Mutations in a minibinder against an SMI1 / KNR4 family protein

The starting design was a helical minibinder of 82 residues that lay with its first and fourth helices against the target, a protein of the SMI1 / KNR4 family (SUKH-1) from Selenomonas ruminantium. All structures and changes in binding described here were computed, not measured in the lab.

Target sequence: MTIEQYMDELKIEKKDHNIIFEYPIPDELKRFLKKYEDTELPFGEIFDYGTIKKMSQRPPFNNEWFVFGKDKYFSYWVCKVDATKEEKVYTTWDHEMDECVGEAVCSDLLEFLTSCELDYDDFEDTVTTYTAILYNKASLSTLALINNILGLQISPKELLEKSKRCPNILGTVSHKTMKKAEDETYRFIKQYVKFNKRDW

Starting design: MSKEEKEEHHKRLRLIMYQVSLIMAKYLRENPEAIDKPDELKKKIVALLRIFIKENGLEVNEEKIRRAAVAVYREVMAEARQ

Predicted complex (target, then binder):
């Protein structure tokens, strides 16, 4: 899949921007920004070139990192300036950090953007939470298994007490945890647990 | 901390910041007059960050909490003005 096909799947129209690039960045990124600068994505934003220059010049980036966008969860999308034919030039930079947390992790812009989309999906799945409710009385071994599957860290004593008074709240789980439990143990978990979405 | 542990720590903090930003966006929709009270909004953001940091068992120094609160505040205000 090409990066243009990827952007088409996101329903994003390409444009024709006349940019004179002042940074030694990869040609693929130059071609990309000529088409897609100043573009909102479902999982972030590609900056206009004026903003890119302004941000890249200021601390902590100091023209050593080319800052071309951001996600929706407090990191910038950056490319290492003047990377001499290195295979890994793209990474993220946390908003609250004075230094880059990680090394460059991707050499390919499409790979980088798709990884950012996956990270966004994972964060959305984690932010959505459910109340896990124990509906049926169970043995301690069954309760311990449920506790482990849901990652709730409830003591054996508390598990037994909750089981005596069904329906009873076990705790709060993320959408990611609930989905994993349903995908891997659906027939088992359904016998004992119901998940009610929380309003956040 | 190892490099891997530091990266995991930062990802967990970003998740907390994102959760707080969603709560604050809802708060502003329900209390639109709060947009004119930045000190109160920032204090609420700091309070929420501390609660979620503690609940997640993270150790975050005060300077980093303040920087995180500023980042959350800027994002929430940018969204509110759209």
């Amino acid at each position: 899949m090409t990066i243009e096909q990827y952007m088409d799947e996101l329903k994003i129209e390409k444009k024709d921007h006349n940019i004179i690039f002042e940074y030694p960045i990869p040609d693929e990124l130059k071609r990309f920004l000529k088409k897609y600068e100043d573009t909102e994505l479902p999982f972030g934003e590609i900056f206009d070139y004026g903003t890119i220059k302004k941000m890249s010049q200021r601390p902590p980036f100091n023209n050593e990192w080319f800052v071309f966008g951001k996600d929706k969860y407090f990191s910038y999308w950056v490319c290492k300036v003047d990377a001499t034919k290195e295979e890994k030039v793209y990474t993220t930079w946390d908003h609250e950090m004075d230094e880059c947390v990680g090394e460059a992790v991707c050499s390919d812009l499409l790979e980088f953007l798709t990884s950012c989309e996956l990270d966004y999906d994972d964060f959305e799945d984690t932010v959505t939470t459910y109340t896990a409710i124990l509906y049926n009385k169970a043995s301690l071994s069954t309760l311990a298994l449920i506790n482990n599957i849901l990652g709730l860290q409830i003591s054996p004593k508390e598990l037994l007490e909750k089981s005596k008074r069904c329906p009873n709240i076990l705790g709060t789980v993320s959408h990611k945890t609930m989905k994993k439990a349903e995908d891997e143990t659906y027939r088992f978990i359904k016998q004992y647990v119901k998940f009610n979405k929380r309003d956040w | 901390m190892s490099k891997e542990e530091k990266e995991e720590h930062h990802k967990r903090l970003r998740l907390i910041m994102y959760q707080v930003s969603l709560i604050m966006a809802k708060y502003l929709r329900e209390n639109p007059e709060a947009i004119d009270k930045p000190d109160e909004l920032k204090k609420k953001i700091v309070a929420l960050l501390r609660i979620f940091i503690k609940e997640n068992g993270l150790e975050v120094n005060e300077e980093k909490i303040r920087r995180a609160a500023v980042a959350v505040y800027r994002e929430v205000m940018a969204e509110a003005r759209q």

On binder helix 1, Arg14 formed salt bridges with target Asp71 and Asp94. Binder Leu15, Tyr18, Gln19 and Leu22 lined the target helix bearing Phe123, Thr126 and Val127, while Ile23 and Lys26 reached target Trp200. A target loop presented Phe74 to binder Met17 and to Ala71, Val72 and Glu75 of helix 4. Each step was made from, and compared with, the best design so far, called the reference.

Step 1 made E75Y, replacing a glutamate that paired with target Lys70 and rested on Phe74. The calculations indicated that it disfavored complex formation, and it was dropped. No reliable pose emerged, but losing the charge pair may have contributed.

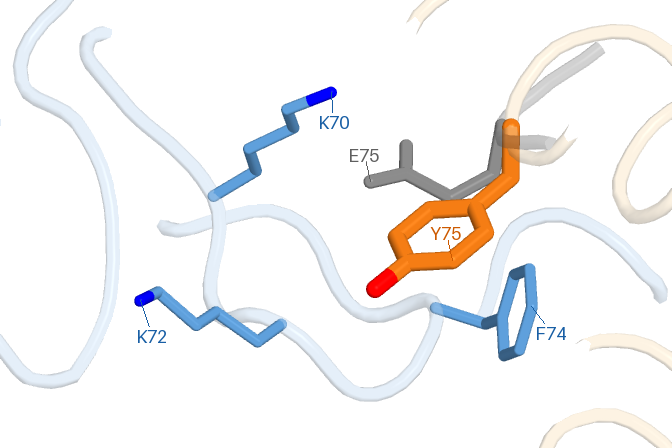
E75Y beside target Lys70, Lys72 and Phe74, with the old side chain gray, the new one orange and target residues blue. The close-ups each come from a single predicted structure, whose polar contacts are dashed; a bond that most other predictions lack is treated as absent in the text.

Step 2 made Y18K. The tyrosine had lain against target Tyr73, Glu124 and Val127, with a hydrogen bond to Glu124. Binding was expected to fall far below that of the reference, which was retained. The variant could not be placed with confidence, perhaps because this interface depended on the ring's broad contact.

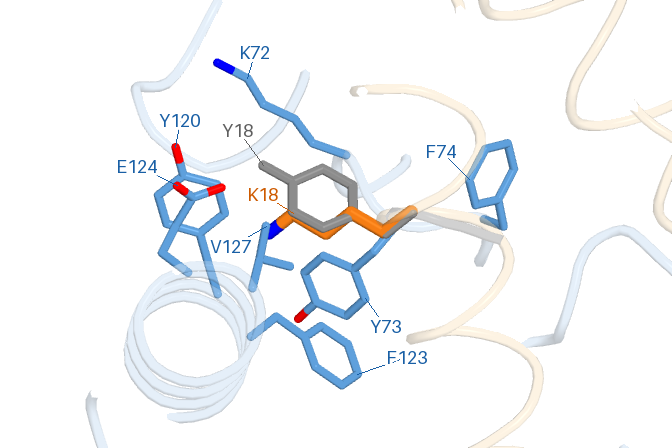
Y18K overlaid on the earlier pose, near target Tyr73, Glu124 and Val127.

Step 3 combined L15F, M17G and Y18T. Leu15 had touched target Phe123 and Thr126, Met17 target Phe74, and Tyr18 target Tyr73, Glu124 and Val127. The predicted verdict was a greatly impaired binder, and the set was discarded. The pose was uncertain. Glycine and threonine offer less surface and suit helices poorly, though no single mutation could be blamed.

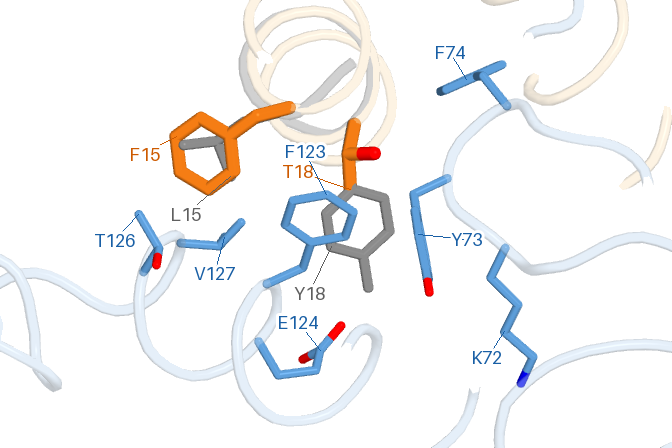
Y18T and L15F overlaid on the earlier pose, near target Tyr73, Phe123 and Val127.

Step 4 made Q19F, where the glutamine had met target Val127. The calculations indicated a roughly neutral effect on complex formation, so the reference stood. Phe19 also lay on Val127. Binder Ala71 gained contact with target His95, while Ile23 left target Trp200 and Tyr18 lost its hydrogen bond, so gains and losses may have cancelled.

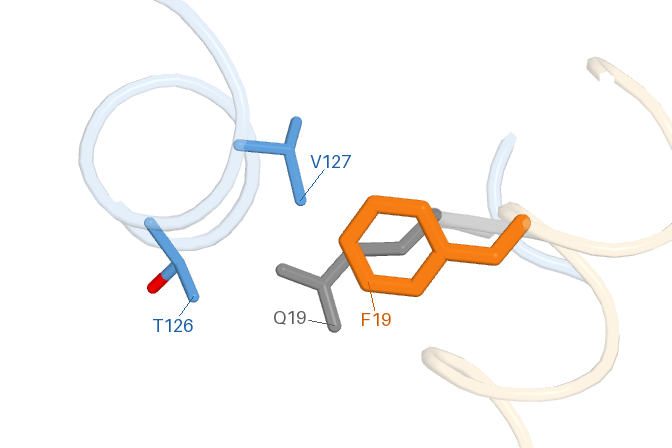
Q19F beside target Thr126 and Val127.

Step 5 combined K11T, L15Q and K26Y along helix 1. Lys11 had grazed target Phe123, Leu15 had covered it and Thr126, and Lys26 had leaned on target Trp200. Binding was expected to decrease sharply, and none was kept. No dependable pose was found. A polar glutamine facing the Phe123 ring was one plausible cause.

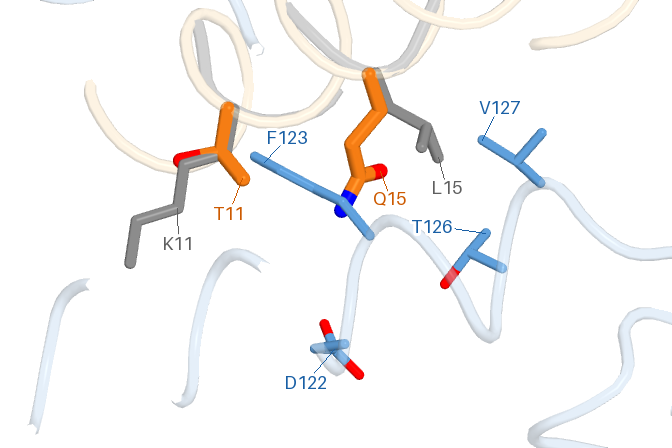
L15Q and K11T overlaid on the earlier pose, near target Phe123 and Thr126.

Step 6 made R74Q, at a helix 4 position without lasting target contact. The computed verdict was an equivalent binder, leaving the reference unchanged. The glutamine also stayed clear of the target, which probably explained the indifference, although binder Arg14 lost a hydrogen bond to target Ser75.

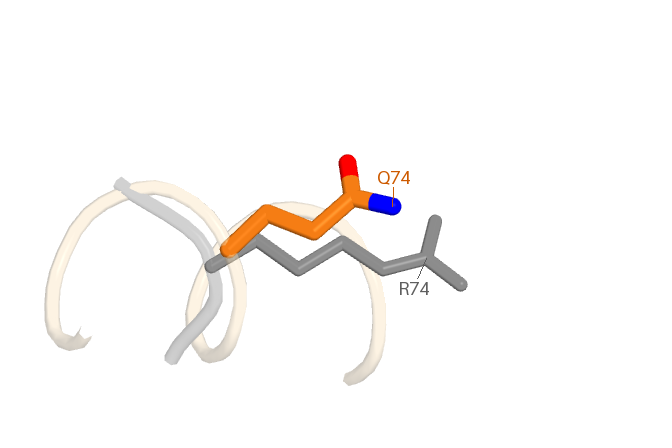
R74Q, with no target residue near enough to draw.

Step 7 combined H10N, Y18K and Q19F. His10 had rested on target Met97 and Val101, Tyr18 on target Tyr73, Glu124 and Val127, and Gln19 on that same valine. The calculations indicated that the set strongly favored complex formation, and it became the reference. Lys18 hydrogen-bonded to the backbone of target Lys72 and lay along Tyr73 and Phe74. Phe19 spanned target Val127 and Trp200, while Asn10 only brushed target Asp94 and Met97.

Lysine can lay its hydrocarbon stem against aromatic rings while its amine reaches a backbone carbonyl, which may have suited this loop. Yet Y18K alone had been far worse and Q19F alone neutral. The gain therefore seemed to depend on the combination, or on H10N, which was never tried alone.

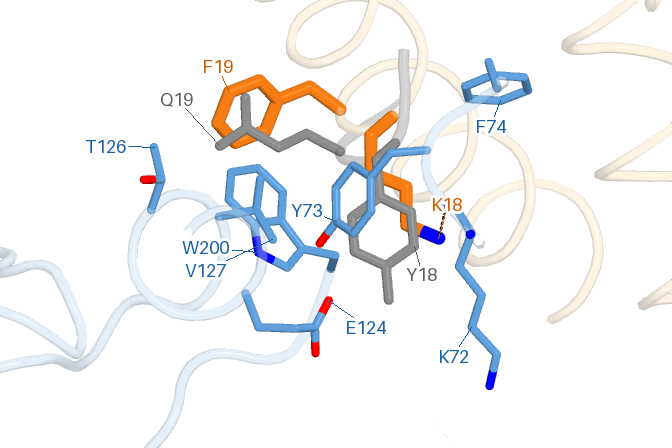
Y18K and Q19F among target Lys72, Tyr73, Phe74, Val127 and Trp200.

Step 8 combined N10K, M17Y and K64V. Asn10 had lightly touched target Asp94 and Met97, Lys64 had skimmed that methionine, and Met17 had sat on target Phe74. Binding was expected to drop steeply, so the reference was retained. There was no trustworthy pose, though larger side chains at 10 and 17 may have crowded the target loops.

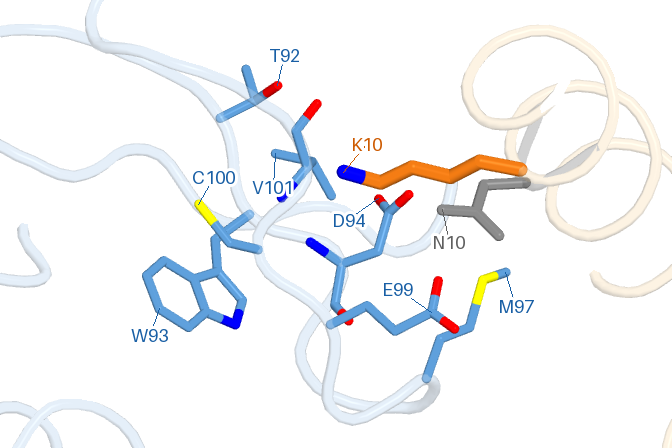
N10K overlaid on the earlier pose, near target Asp94, Met97 and Val101.

Step 9 made A25Q, at a helix 1 position with no persistent target contact. The predicted verdict was an improved binder, and the mutation was carried forward. Gln25 made no steady contact either, although binder Lys18 now also touched target Val127. The contacts did not clearly explain the gain, which may have been indirect.

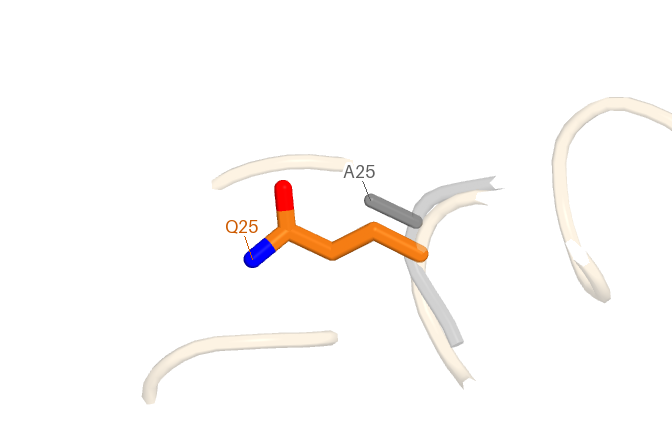
A25Q, with no target residue within drawing range.

Step 10 combined K3E, K6I and E75R. Lys3 had formed a salt bridge with target Glu103, Lys6 had grazed target Glu99, and Glu75 had rested on target Phe74. The calculations indicated that the set strongly disfavored complex formation, and it was dropped. The pose was unresolved, but the charge reversals could have brought repulsion from target Glu103 and Lys70.

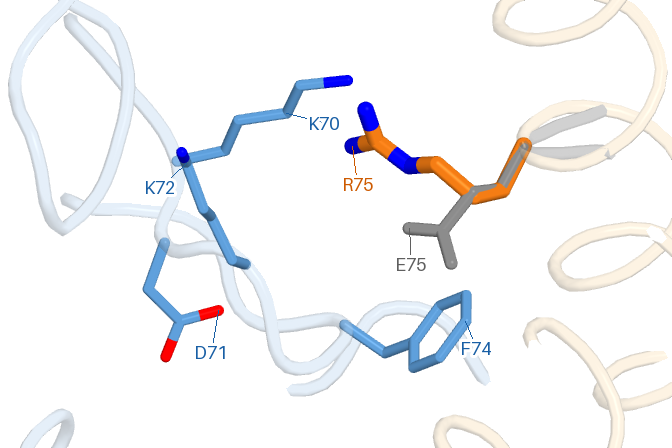
E75R overlaid on the earlier pose, near target Lys70, Lys72 and Phe74.

Step 11 made R67Y on helix 4, where the arginine had lain against target Glu96 and Asp98. Binding was expected to decrease greatly, and arginine was retained. The binder adopted a different pose, with Tyr67 against target Lys72, Tyr73 and Tyr120 and hydrogen-bonded to Tyr120 and Lys197. A positive charge beside the acidic loop had probably helped to hold the earlier orientation.

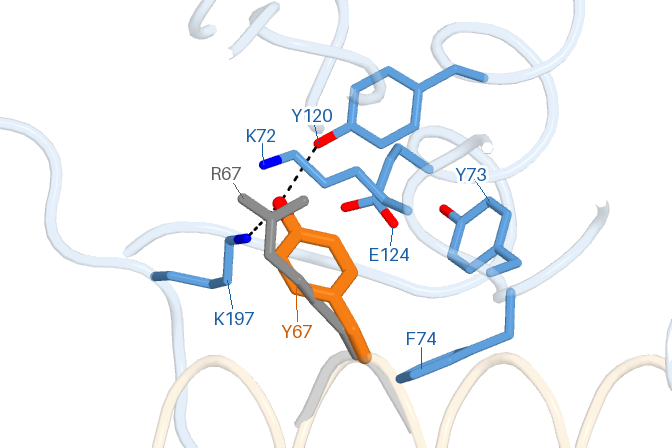
R67Y with the old binder overlaid on the new pose, near target Lys72, Tyr73, Tyr120 and Lys197.

Step 12 combined H9N, R12A and K18Y. His9 and Arg12 had no steady partners, whereas Lys18 had held the target's Lys72 backbone and touched Tyr73, Phe74 and Val127. The computed verdict was a much impaired binder, which was set aside. Positions 9 and 12 remained free, and Tyr18 kept only Tyr73 and Val127. Binder Asn10 lost a hydrogen bond to target Asp94, and Arg14 left target Phe74 and Ser75. New salt bridges elsewhere apparently did not make up for this rearrangement.

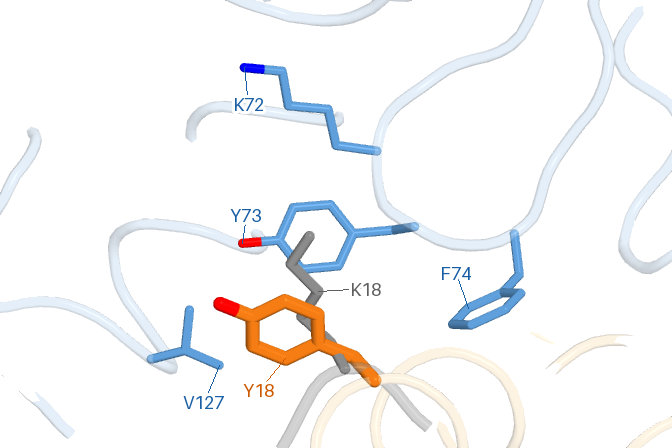
K18Y beside target Lys72, Tyr73, Phe74 and Val127.

Step 13 made L15I, where the leucine had covered target Phe123 and Thr126. The calculations indicated little effect on complex formation, and leucine stayed. Isoleucine touched the same residues, suggesting that this patch accepted either aliphatic shape.

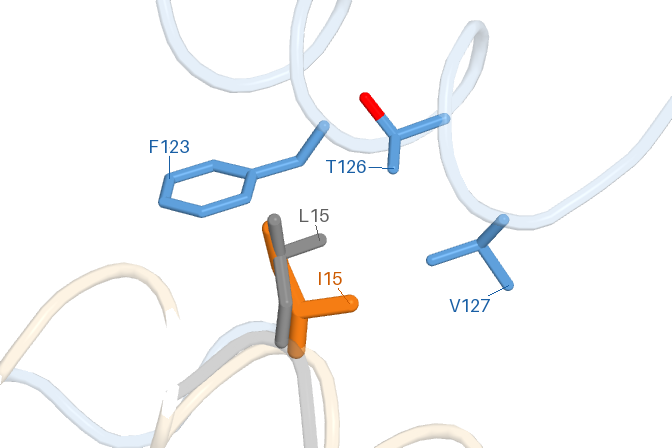
L15I beside target Phe123, Thr126 and Val127.

Step 14 combined R12A, K18Y and F19M. Arg12 had been free of steady contact, Lys18 had engaged the target's Lys72 to Phe74 loop and Val127, and Phe19 had bridged target Val127 and Trp200. Binding was expected to fall far below the reference, which stood. Ala12 found no partner, Tyr18 lacked the backbone bond and the Phe74 contact, and Met19 reached only Trp200. Losses at either 18 or 19 could have contributed.

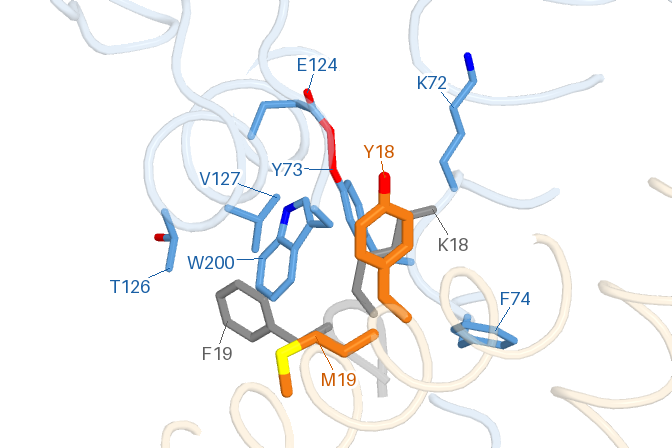
K18Y and F19M near target Tyr73, Phe74, Val127 and Trp200.

Step 15 combined K18Y, F19R and K54R. Lys18 and Phe19 had together stretched from the target's Lys72 loop across Val127 to Trp200, while Lys54 on helix 3 had no regular contact. The predicted verdict was a severely impaired binder, and it was not kept. Tyr18 hydrogen-bonded to target Glu124 instead of Lys72, Arg19 touched only Trp200, and Arg54 stayed free. As in steps 12 and 14, binder Arg14 left target Phe74 and Ser75, which implicated the shared K18Y without isolating it.

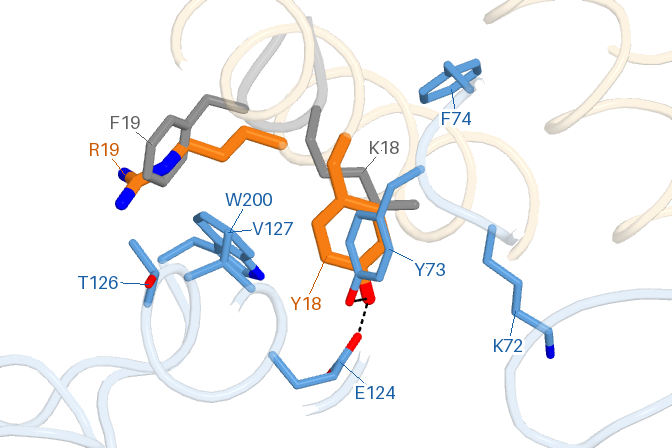
K18Y and F19R near target Tyr73, Glu124, Val127 and Trp200.

Step 16 combined K18E, A68T and E75K. Lys18 had engaged the target's Lys72 loop and Val127, Ala68 had just reached target Glu96, and Glu75 had lain on target Phe74. The calculations indicated that complex formation was strongly disfavored, and the set was discarded. No pose could be trusted. A glutamate side chain cannot donate lysine's hydrogen bond, and Lys75 may have repelled target Lys70.

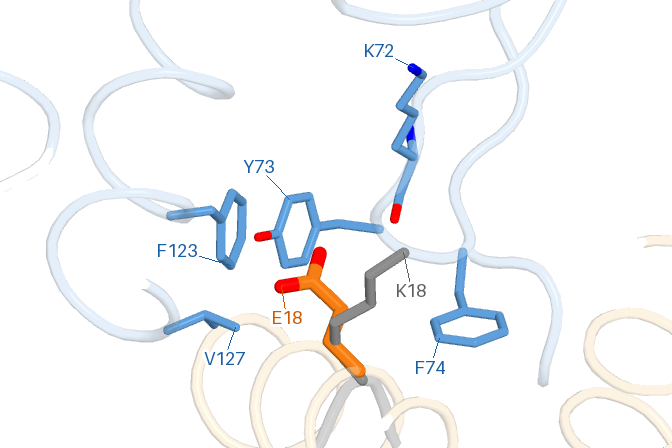
K18E overlaid on the earlier pose, near target Lys72, Tyr73 and Phe74.

The best design overall came from step 9 and carried H10N, Y18K, Q19F and A25Q. Its interface was modelled with confidence, and it was predicted to bind far better than the starting design.

Final design: MSKEEKEEHNKRLRLIMKFVSLIMQKYLRENPEAIDKPDELKKKIVALLRIFIKENGLEVNEEKIRRAAVAVYREVMAEARQ

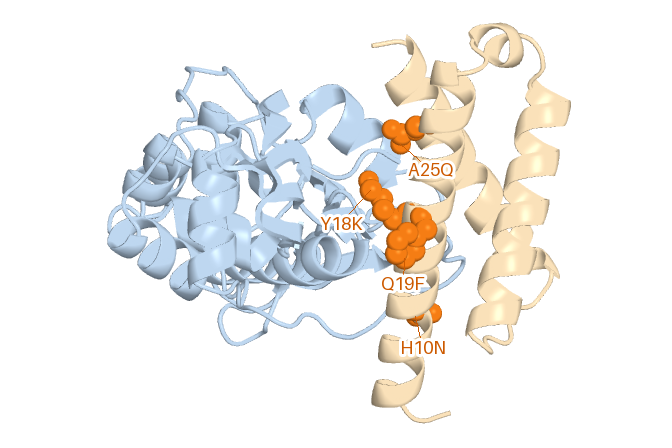
The whole final complex, with the target pale blue, the binder pale orange and side chains that differ from the start as orange spheres.

The predictions favored a binder whose first helix carried most of the interface. At its center, Arg14 paired with target Asp71 and Asp94, and Asn10 hydrogen-bonded to the latter, although Arg14 itself was never mutated. Leucine or isoleucine at 15 suited target Phe123 and Thr126. Lysine at 18 suited the target's Lys72 to Phe74 loop when accompanied by Asn10 and by Phe19 across target Val127 and Trp200. Binder Met17, Ala71, Val72 and Glu75 surrounded target Phe74, while the positive Lys3 and Arg67 faced acidic target loop residues. Glutamine was preferred to alanine at 25 for no evident reason.

The predictions disfavored tyrosine at 67 or 75, and lysine at 18 introduced alone. With less certainty, since these mutations came in groups, they also argued against charge reversals at 3, 18 and 75, glutamine at 15, glycine or tyrosine at 17, and a return to tyrosine at 18 once its neighbors had changed.